# Self-Test: A Nanobody Against a Serratia Fimbrial Protein

The target is a fimbrial protein from Serratia, and the sequence shown may be one domain of it. Fimbriae are hair-like surface fibres that many bacteria use to attach to surfaces and host cells.

Target sequence: MTPTSTTSCTINGGRQMNVDFGPITQDNFTTTVNSAMIKQSQHIDYHCEGSNASQDIAVRLVGNASGFSSEAIKTSNENIGIAMVYKGKIVKPNEMFNSKIVNGIGSDTLIFVPIKRAFL

The binder is a nanobody, a single antibody domain that usually grips its target through three loops, CDR1, CDR2 and CDR3.

Starting design: QVQLQESGGGLVQAGGSLRLSCAASGTTVSINIMGWYRQAPGKERELVAGIRSDGYTLYADSVKSRFTISRDNAKNTVYLQMNSLKPEDTAVYYCAADKSVYSPLDYWGQGTQVTVSS

This is the structural model for those sequences.
Amino acid sequence: MTPTSTTSCTINGGRQMNVDFGPITQDNFTTTVNSAMIKQSQHIDYHCEGSNASQDIAVRLVGNASGFSSEAIKTSNENIGIAMVYKGKIVKPNEMFNSKIVNGIGSDTLIFVPIKRAFL
Amino acid sequence: QVQLQESGGGLVQAGGSLRLSCAASGTTVSINIMGWYRQAPGKERELVAGIRSDGYTLYADSVKSRFTISRDNAKNTVYLQMNSLKPEDTAVYYCAADKSVYSPLDYWGQGTQVTVSS
């Protein structure tokens, strides 16, 4: 009989990640990710207990979608949303992407793209 | 491999102008975004200006109306015309290039010093 355990993982040691787009005004943001030219790449680390081998994991982007785009997490500015890209694909709010850990450790690069609401 | 080579930096008096150039060479991937960053001593690197292959541009607030970015797609070369230079524009200016916002891969030049004397 082989005991089954749930792998417990933390991301970045539980630290909050802050993404800063610098001194760029929101009028330079685009309305879609496809047309964007502003991004921030962020490195994340996974640390998972109870694994000594290669294991697939699913990672969820948790957050409320913006009121103007299902592709972006809402911000404190209702006219600005943040989209997340993983390996060339937008991960929508509350969607998952698949990754891998080896000996309880893994990492990924995430891309964050600010978009603005279209005004018409 | 993509290599970026900057030129046009130097010493200039306040109110003066410089024109930076950055040529991309090597394996020609479709580079969609090119731009300029700068880093002053003791400060973080900041975006100055960017341009897409279709000609869309952006600028940091601090340089808007004084700096103009332009691009020659046939030569994979980007230019930064810097007018009305101020001492606070003193920095190492880095060229950068990206395929797209969907890719984390980016390329950087070695930087060119711009010094604006008062």

Residues are numbered sequentially along each chain, not by an antibody scheme. The target's site combines a helical stretch (D27, N28, V33 to S35), the loop after it (A36 to K39) and nearby strand residues such as V85, I111 and V113. Much of this surface is greasy, but K39 adds a positive charge and the backbone offers polar groups.

All structures and binding outcomes here are computed by a prediction model; none is measured in a laboratory. Each candidate carries one or two mutations on the running best, and replaces it only if it is a better predicted binder. Try to guess each outcome before reading on.

## 1. Y59I with Y102D

In CDR2, binder Y59 makes a backbone hydrogen bond to target N28. In CDR3, Y102 lies against target V33, N34, V85, G88 and I90, and its side chain hydrogen-bonds to the backbone of N34. What happens when Y59 becomes isoleucine and Y102 becomes aspartate?

Prediction: The candidate is a far poorer predicted binder, so the starting design remains the running best. The model finds no reliable placement for either new residue. A likely factor is that aspartate puts a small, charged group where a large ring met greasy residues, though the pair cannot be separated here.

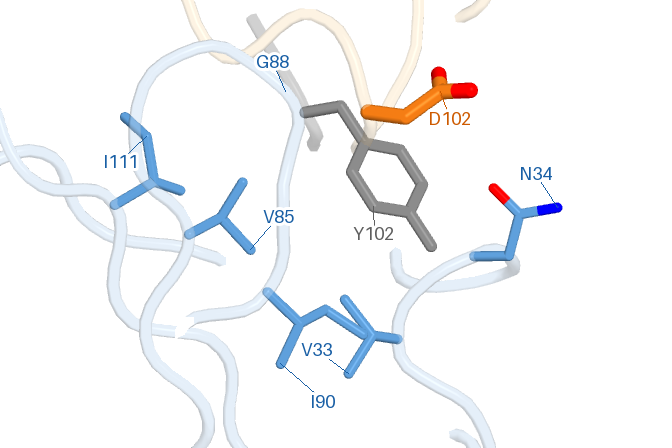
Close-up of Y102D, with the old side chain gray, the new one orange and target residues V33, N34, V85, G88, I90 and I111 blue. In every panel, a dashed line is a polar contact in that particular model; the description keeps to bonds found in a majority of the models.

## 2. L58I

Binder L58, in CDR2, contacts target N28, M37 and I38. Isoleucine has the same number of carbons, branched differently. Does L58I matter?

Prediction: Yes, this candidate is a better predicted binder, and L58I is carried forward in the new running best. I58 touches the same three target residues, so the contacts do not explain the gain. The different branching may simply suit the surface better.

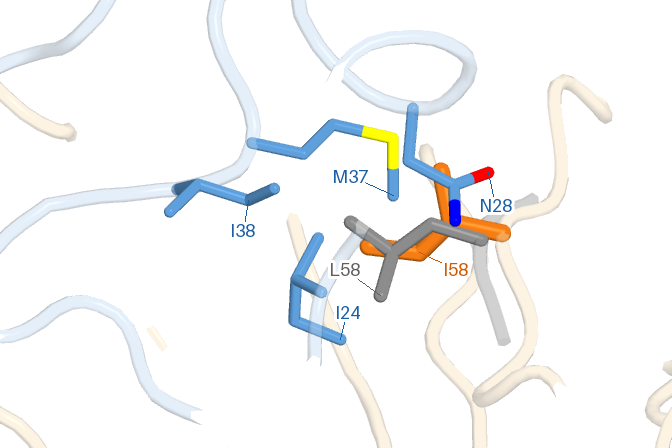
Close-up of L58I, with target residues I24, N28, M37 and I38.

## 3. I33E

Binder I33, in CDR1, rests against target M37. How does the interface respond to glutamate at this position?

Prediction: I33E is predicted to impair binding severely, and the running best is kept. No trustworthy position emerges for E33. The probable problem is polarity: a charged side chain replaces a greasy one beside a greasy methionine.

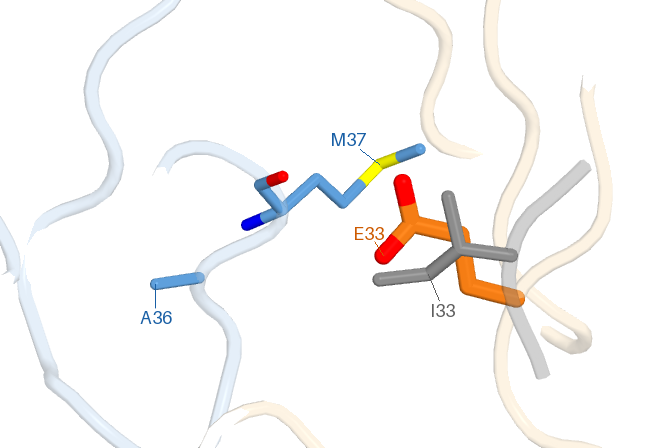
Close-up of I33E, with target residues A36 and M37.

## 4. R52N

Binder R52, in CDR2, uses its side chain to hydrogen-bond to the backbone of target S35, and also contacts M37. Asparagine is shorter and uncharged. What does R52N do?

Prediction: Binding is predicted to stay about the same, so R52 is retained. N52 still contacts M37 but no longer shows the bond to S35. Elsewhere, binder Y102 gains a hydrogen bond to target N34, which may offset the loss.

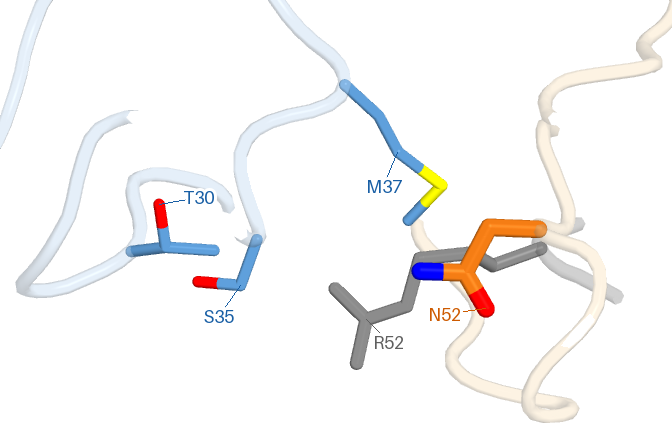
Close-up of R52N, with target residues T30, S35 and M37.

## 5. V101D with L105Y

Both residues belong to CDR3. Binder V101 nestles against target A36, M37 and K39, while L105 only grazes K39. How does the candidate carrying aspartate at 101 and tyrosine at 105 fare?

Prediction: It is a far poorer predicted binder, and neither mutation is adopted. Neither new residue can be placed with confidence. Aspartate's charge is a poor match for A36 and M37, which may contribute, but the effect of L105Y is not isolated.

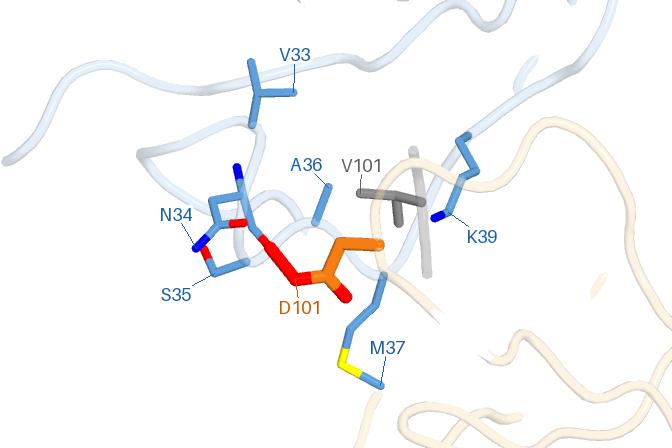
Close-up of V101D, with target residues V33, N34, S35, A36, M37 and K39.

## 6. S100L with V101Y

Binder S100 makes a backbone hydrogen bond to target K39. Its neighbour V101 contacts A36, M37 and K39. What follows when S100 becomes leucine and V101 becomes tyrosine?

Prediction: The pair is predicted to impair binding by a large margin, leaving the running best as it was. The model gives no dependable contacts for L100 or Y101. Both replacements are much larger than the originals, so crowding is a plausible cause, with the blame unassigned between them.

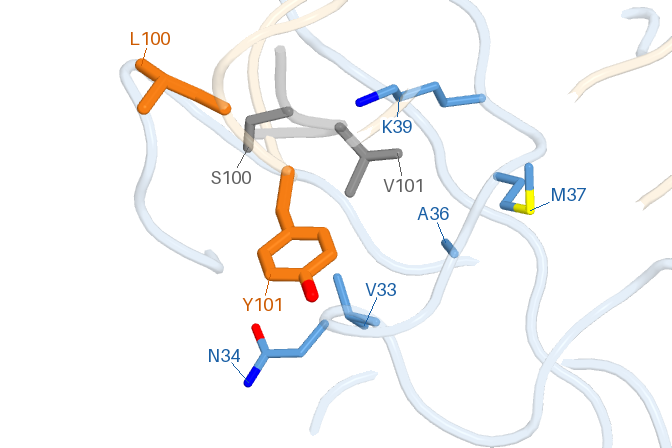
Close-up of S100L and V101Y, with target residues V33, N34, A36, M37 and K39.

## 7. G50T

Binder G50, in CDR2, has only a marginal contact with target M37. Is there room for threonine in its place?

Prediction: G50T is a poorer predicted binder, and G50 stays in the running best. T50 itself still makes only slight contact with M37. The changes appear around it: I58 no longer contacts I38, Y59 loses its backbone bond to N28, and V101 loses A36. Threonine's added bulk may shift the binder slightly on the target.

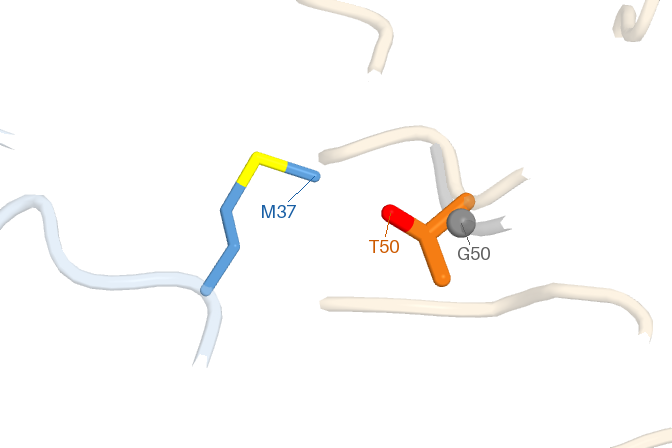
Close-up of G50T, with target residue M37.

## 8. D98E with V101N

Binder D98, in CDR3, forms a salt bridge with target K39, and V101 contacts A36, M37 and K39. Glutamate keeps the negative charge on a longer side chain; asparagine is polar and close to valine in size. What is the combined effect?

Prediction: Binding is predicted to be much weaker, and both original residues remain. Neither E98 nor N101 settles into a reliable position. Placing a polar group against A36 and M37 could be part of the reason, but the longer acid at 98 may matter too.

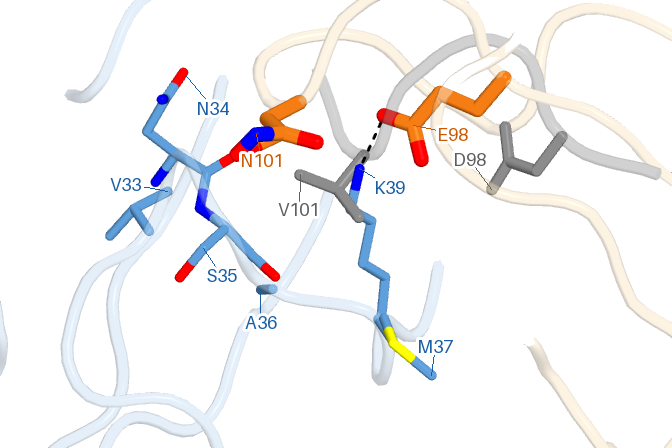
Close-up of D98E and V101N, with target residues V33, N34, S35, A36, M37 and K39.

## 9. Y102N with P104S

Binder Y102 covers target V33, N34, V85, G88 and I90, while P104, also in CDR3, contacts I111. What happens when Y102 becomes asparagine and P104 becomes serine?

Prediction: This candidate is a far poorer predicted binder, so the running best does not change. The new residues have no confident placement. Both swaps put smaller, more polar side chains near greasy target residues, a likely handicap that cannot be divided between the two.

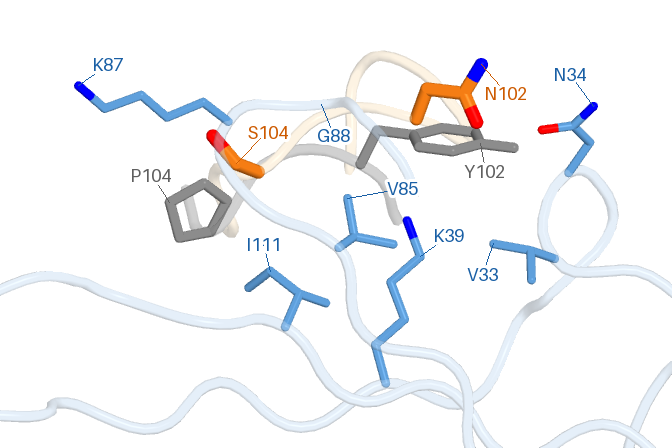
Close-up of Y102N and P104S, with target residues V33, N34, K39, V85, K87, G88 and I111.

## 10. S103T

Binder S103, in CDR3, makes a backbone hydrogen bond to target K39. Threonine keeps the hydroxyl and adds a methyl group. Does S103T shift the outcome?

Prediction: It is predicted to make little difference to binding, and S103 is kept. T103 forms the same bond to K39. Because that bond comes from the backbone, a modest side-chain change can plausibly leave it intact.

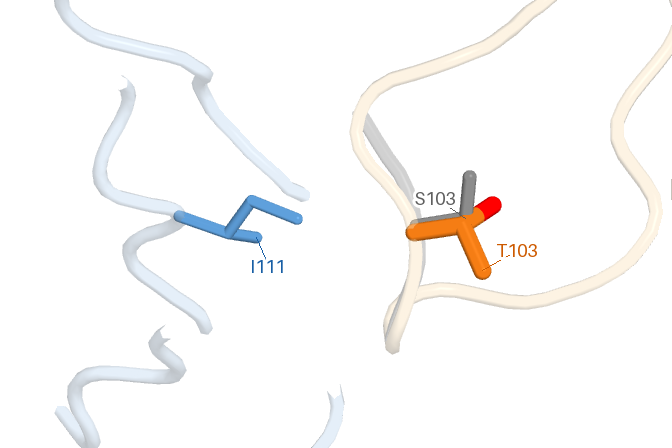
Close-up of S103T, with target residue I111.

## 11. Y56R with Y102D

Binder Y56, in CDR2, leans on target M37. Y102 contacts V33, N34, V85, G88 and I90. How does the interface take arginine at 56 together with aspartate at 102?

Prediction: The candidate is predicted to impair binding severely and is not adopted. No reliable contacts are available for R56 or D102. Two aromatic rings give way to charged side chains near greasy target residues, a probable cost, although neither mutation is tested alone.

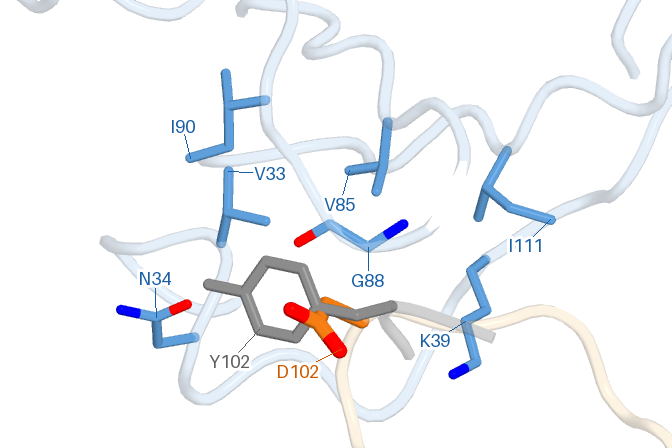
Close-up of Y102D, with target residues V33, N34, K39, V85, G88, I90 and I111.

## 12. Y59E

Binder Y59 makes a backbone hydrogen bond to target N28. What does replacing its aromatic side chain with a negatively charged one do?

Prediction: Y59E is predicted to bind about as well as the running best, which keeps Y59. E59 makes the same backbone bond to N28. The side chain has no listed contact of its own, which may be why the swap is tolerated.

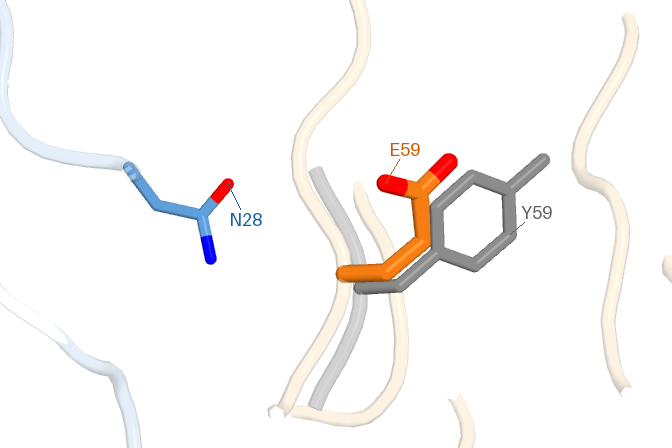
Close-up of Y59E, with target residue N28.

## 13. Y102H with S103R

Binder Y102 contacts target V33, N34, V85, G88 and I90, and S103 makes its backbone bond to K39. Histidine keeps a ring, though a smaller one, and arginine brings a positive charge. What is the result?

Prediction: It is a far poorer predicted binder, and the running best stands. Neither H102 nor R103 is placed with confidence. Repulsion between R103 and the target's positive K39 is one possible contributor, but the mutations arrive together.

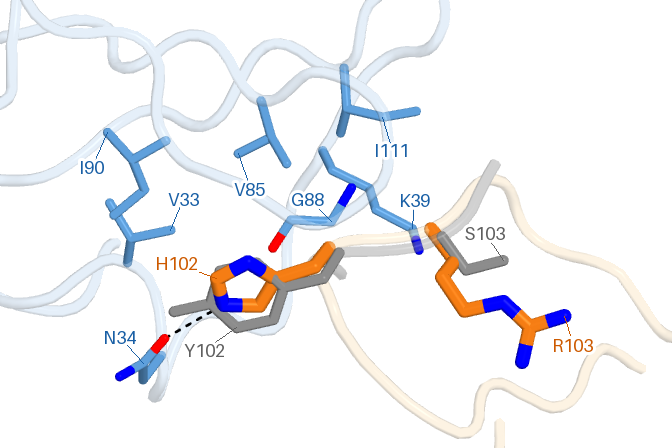
Close-up of Y102H and S103R, with target residues V33, N34, K39, V85, G88, I90 and I111.

## 14. I33V

Position 33 of the binder returns, with I33 resting against target M37. Valine is also greasy, but one carbon smaller. What does I33V do?

Prediction: I33V is predicted to improve binding and joins L58I in the new running best. V33 still contacts M37, while V101 loses its contact with A36. Nothing in these contacts accounts for the gain; the slightly smaller side chain may fit more comfortably.

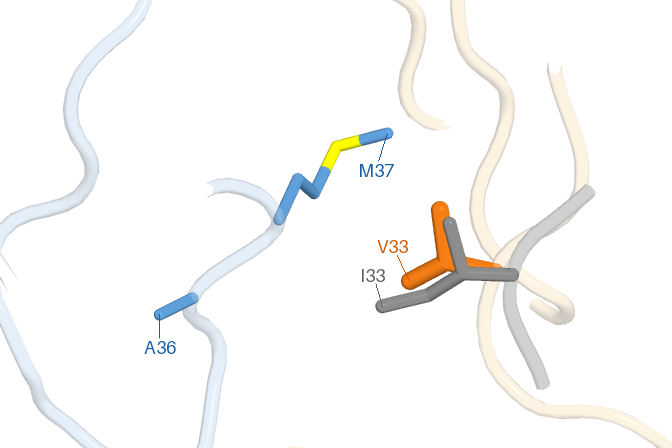
Close-up of I33V, with target residues A36 and M37.

## 15. V101L

In the current running best, binder V101 contacts target N34, K39 and V113. Leucine is greasy too, and one carbon larger. Is V101L a fair exchange?

Prediction: No, the candidate is a far poorer predicted binder, and V101 stays. L101 has no reliable placement. As greasiness is preserved, the likelier issue is size, with little spare room at this position.

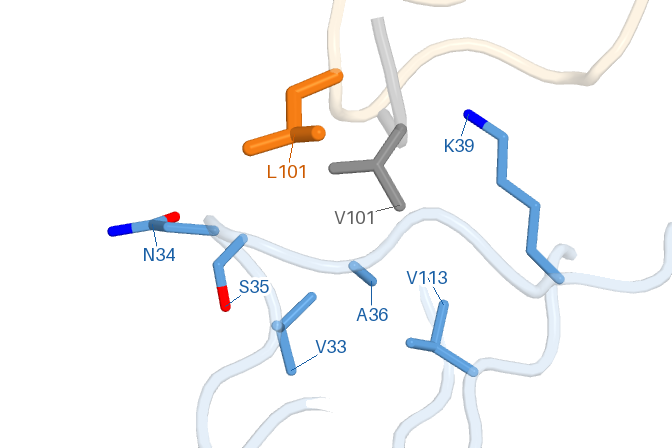
Close-up of V101L, with target residues V33, N34, S35, A36, K39 and V113.

## 16. I58M with S100Y

Binder I58 contacts target N28, M37 and I38, and S100 makes a backbone bond to K39. What happens when methionine takes position 58 and tyrosine takes position 100?

Prediction: Together they are predicted to impair binding greatly, so neither is carried forward. The model offers no confident position for M58 or Y100. Tyrosine is far larger than serine and may crowd the interface, but the share due to I58M is unknown.

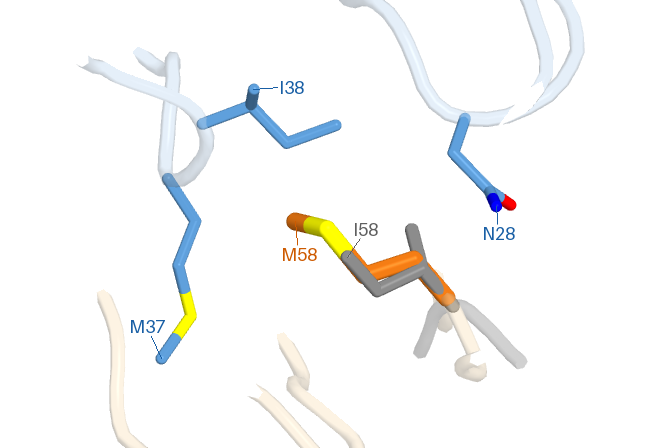
Close-up of I58M, with target residues N28, M37 and I38.

## 17. Y102D with S103G

Binder Y102 contacts target V33, N34, V85 and G88, and its side chain hydrogen-bonds to the backbone of N34. S103 makes a backbone bond to K39. How does the candidate with aspartate at 102 and glycine at 103 perform?

Prediction: It is a far poorer predicted binder, and the running best is unchanged. Neither D102 nor G103 can be located reliably. Losing tyrosine's large ring is a likely factor, with any effect of S103G left unresolved.

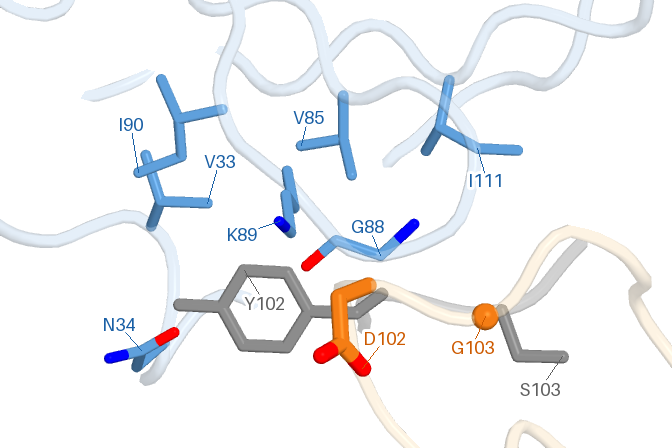
Close-up of Y102D and S103G, with target residues V33, N34, V85, G88, K89, I90 and I111.

## 18. V29G with S103D

Binder V29, in CDR1, has no steady contact with the target. S103 makes a backbone bond to K39. What happens when V29 becomes glycine and S103 becomes aspartate?

Prediction: The candidate is a better predicted binder, and both mutations enter the running best. G29 still has no steady contact, and D103 keeps the backbone bond to K39. Aspartate's negative charge near the positive K39 may help, but the pair does not reveal which mutation matters.

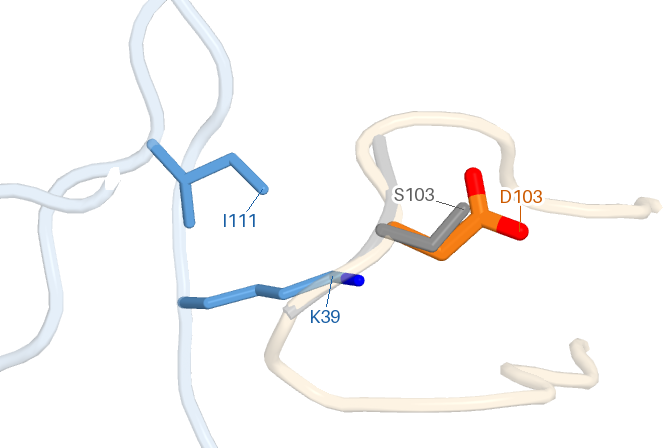
Close-up of S103D, with target residues K39 and I111.

## The final design

The last running best is the overall best. It carries V29G, I33V, L58I and S103D, and is a far better predicted binder than the starting design. Its modelled interface is held with moderate confidence.

Final design: QVQLQESGGGLVQAGGSLRLSCAASGTTGSINVMGWYRQAPGKERELVAGIRSDGYTIYADSVKSRFTISRDNAKNTVYLQMNSLKPEDTAVYYCAADKSVYDPLDYWGQGTQVTVSS

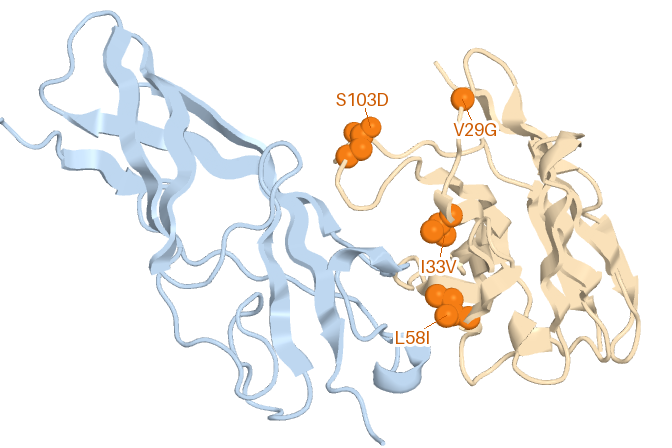
The whole final complex, with the target pale blue, the binder pale orange and the side chains that differ from the start shown as orange spheres.

## What this target wants from a binder

The predictions favor a compact, greasy core. At binder position 101, they favor valine: leucine alone is strongly disfavored, and aspartate, tyrosine and asparagine appear only in poor pairs. At 102, keep tyrosine against target V33, V85 and G88. Aspartate, asparagine and histidine all accompany large predicted losses, though never as single mutations.

Around target M37, small differences in shape count. Position 33 favors valine over isoleucine and rejects glutamate; position 58 favors isoleucine over leucine, while methionine is tested only alongside S100Y. Glycine is preferred to threonine at 50.

Near target K39, negative charge looks useful. D98 and D106 form modelled salt bridges with it, and D103 is part of a favorable pair. Avoid adding positive charge here, a caution drawn from charge chemistry and one paired candidate. Keep P104 near I111 as well, although its replacement is also tested only in a pair.

Some positions look more forgiving: R52N, Y59E and S103T each leave predicted binding about unchanged. These are places to vary with less expected risk, while bulk or charge in the greasy core is best avoided.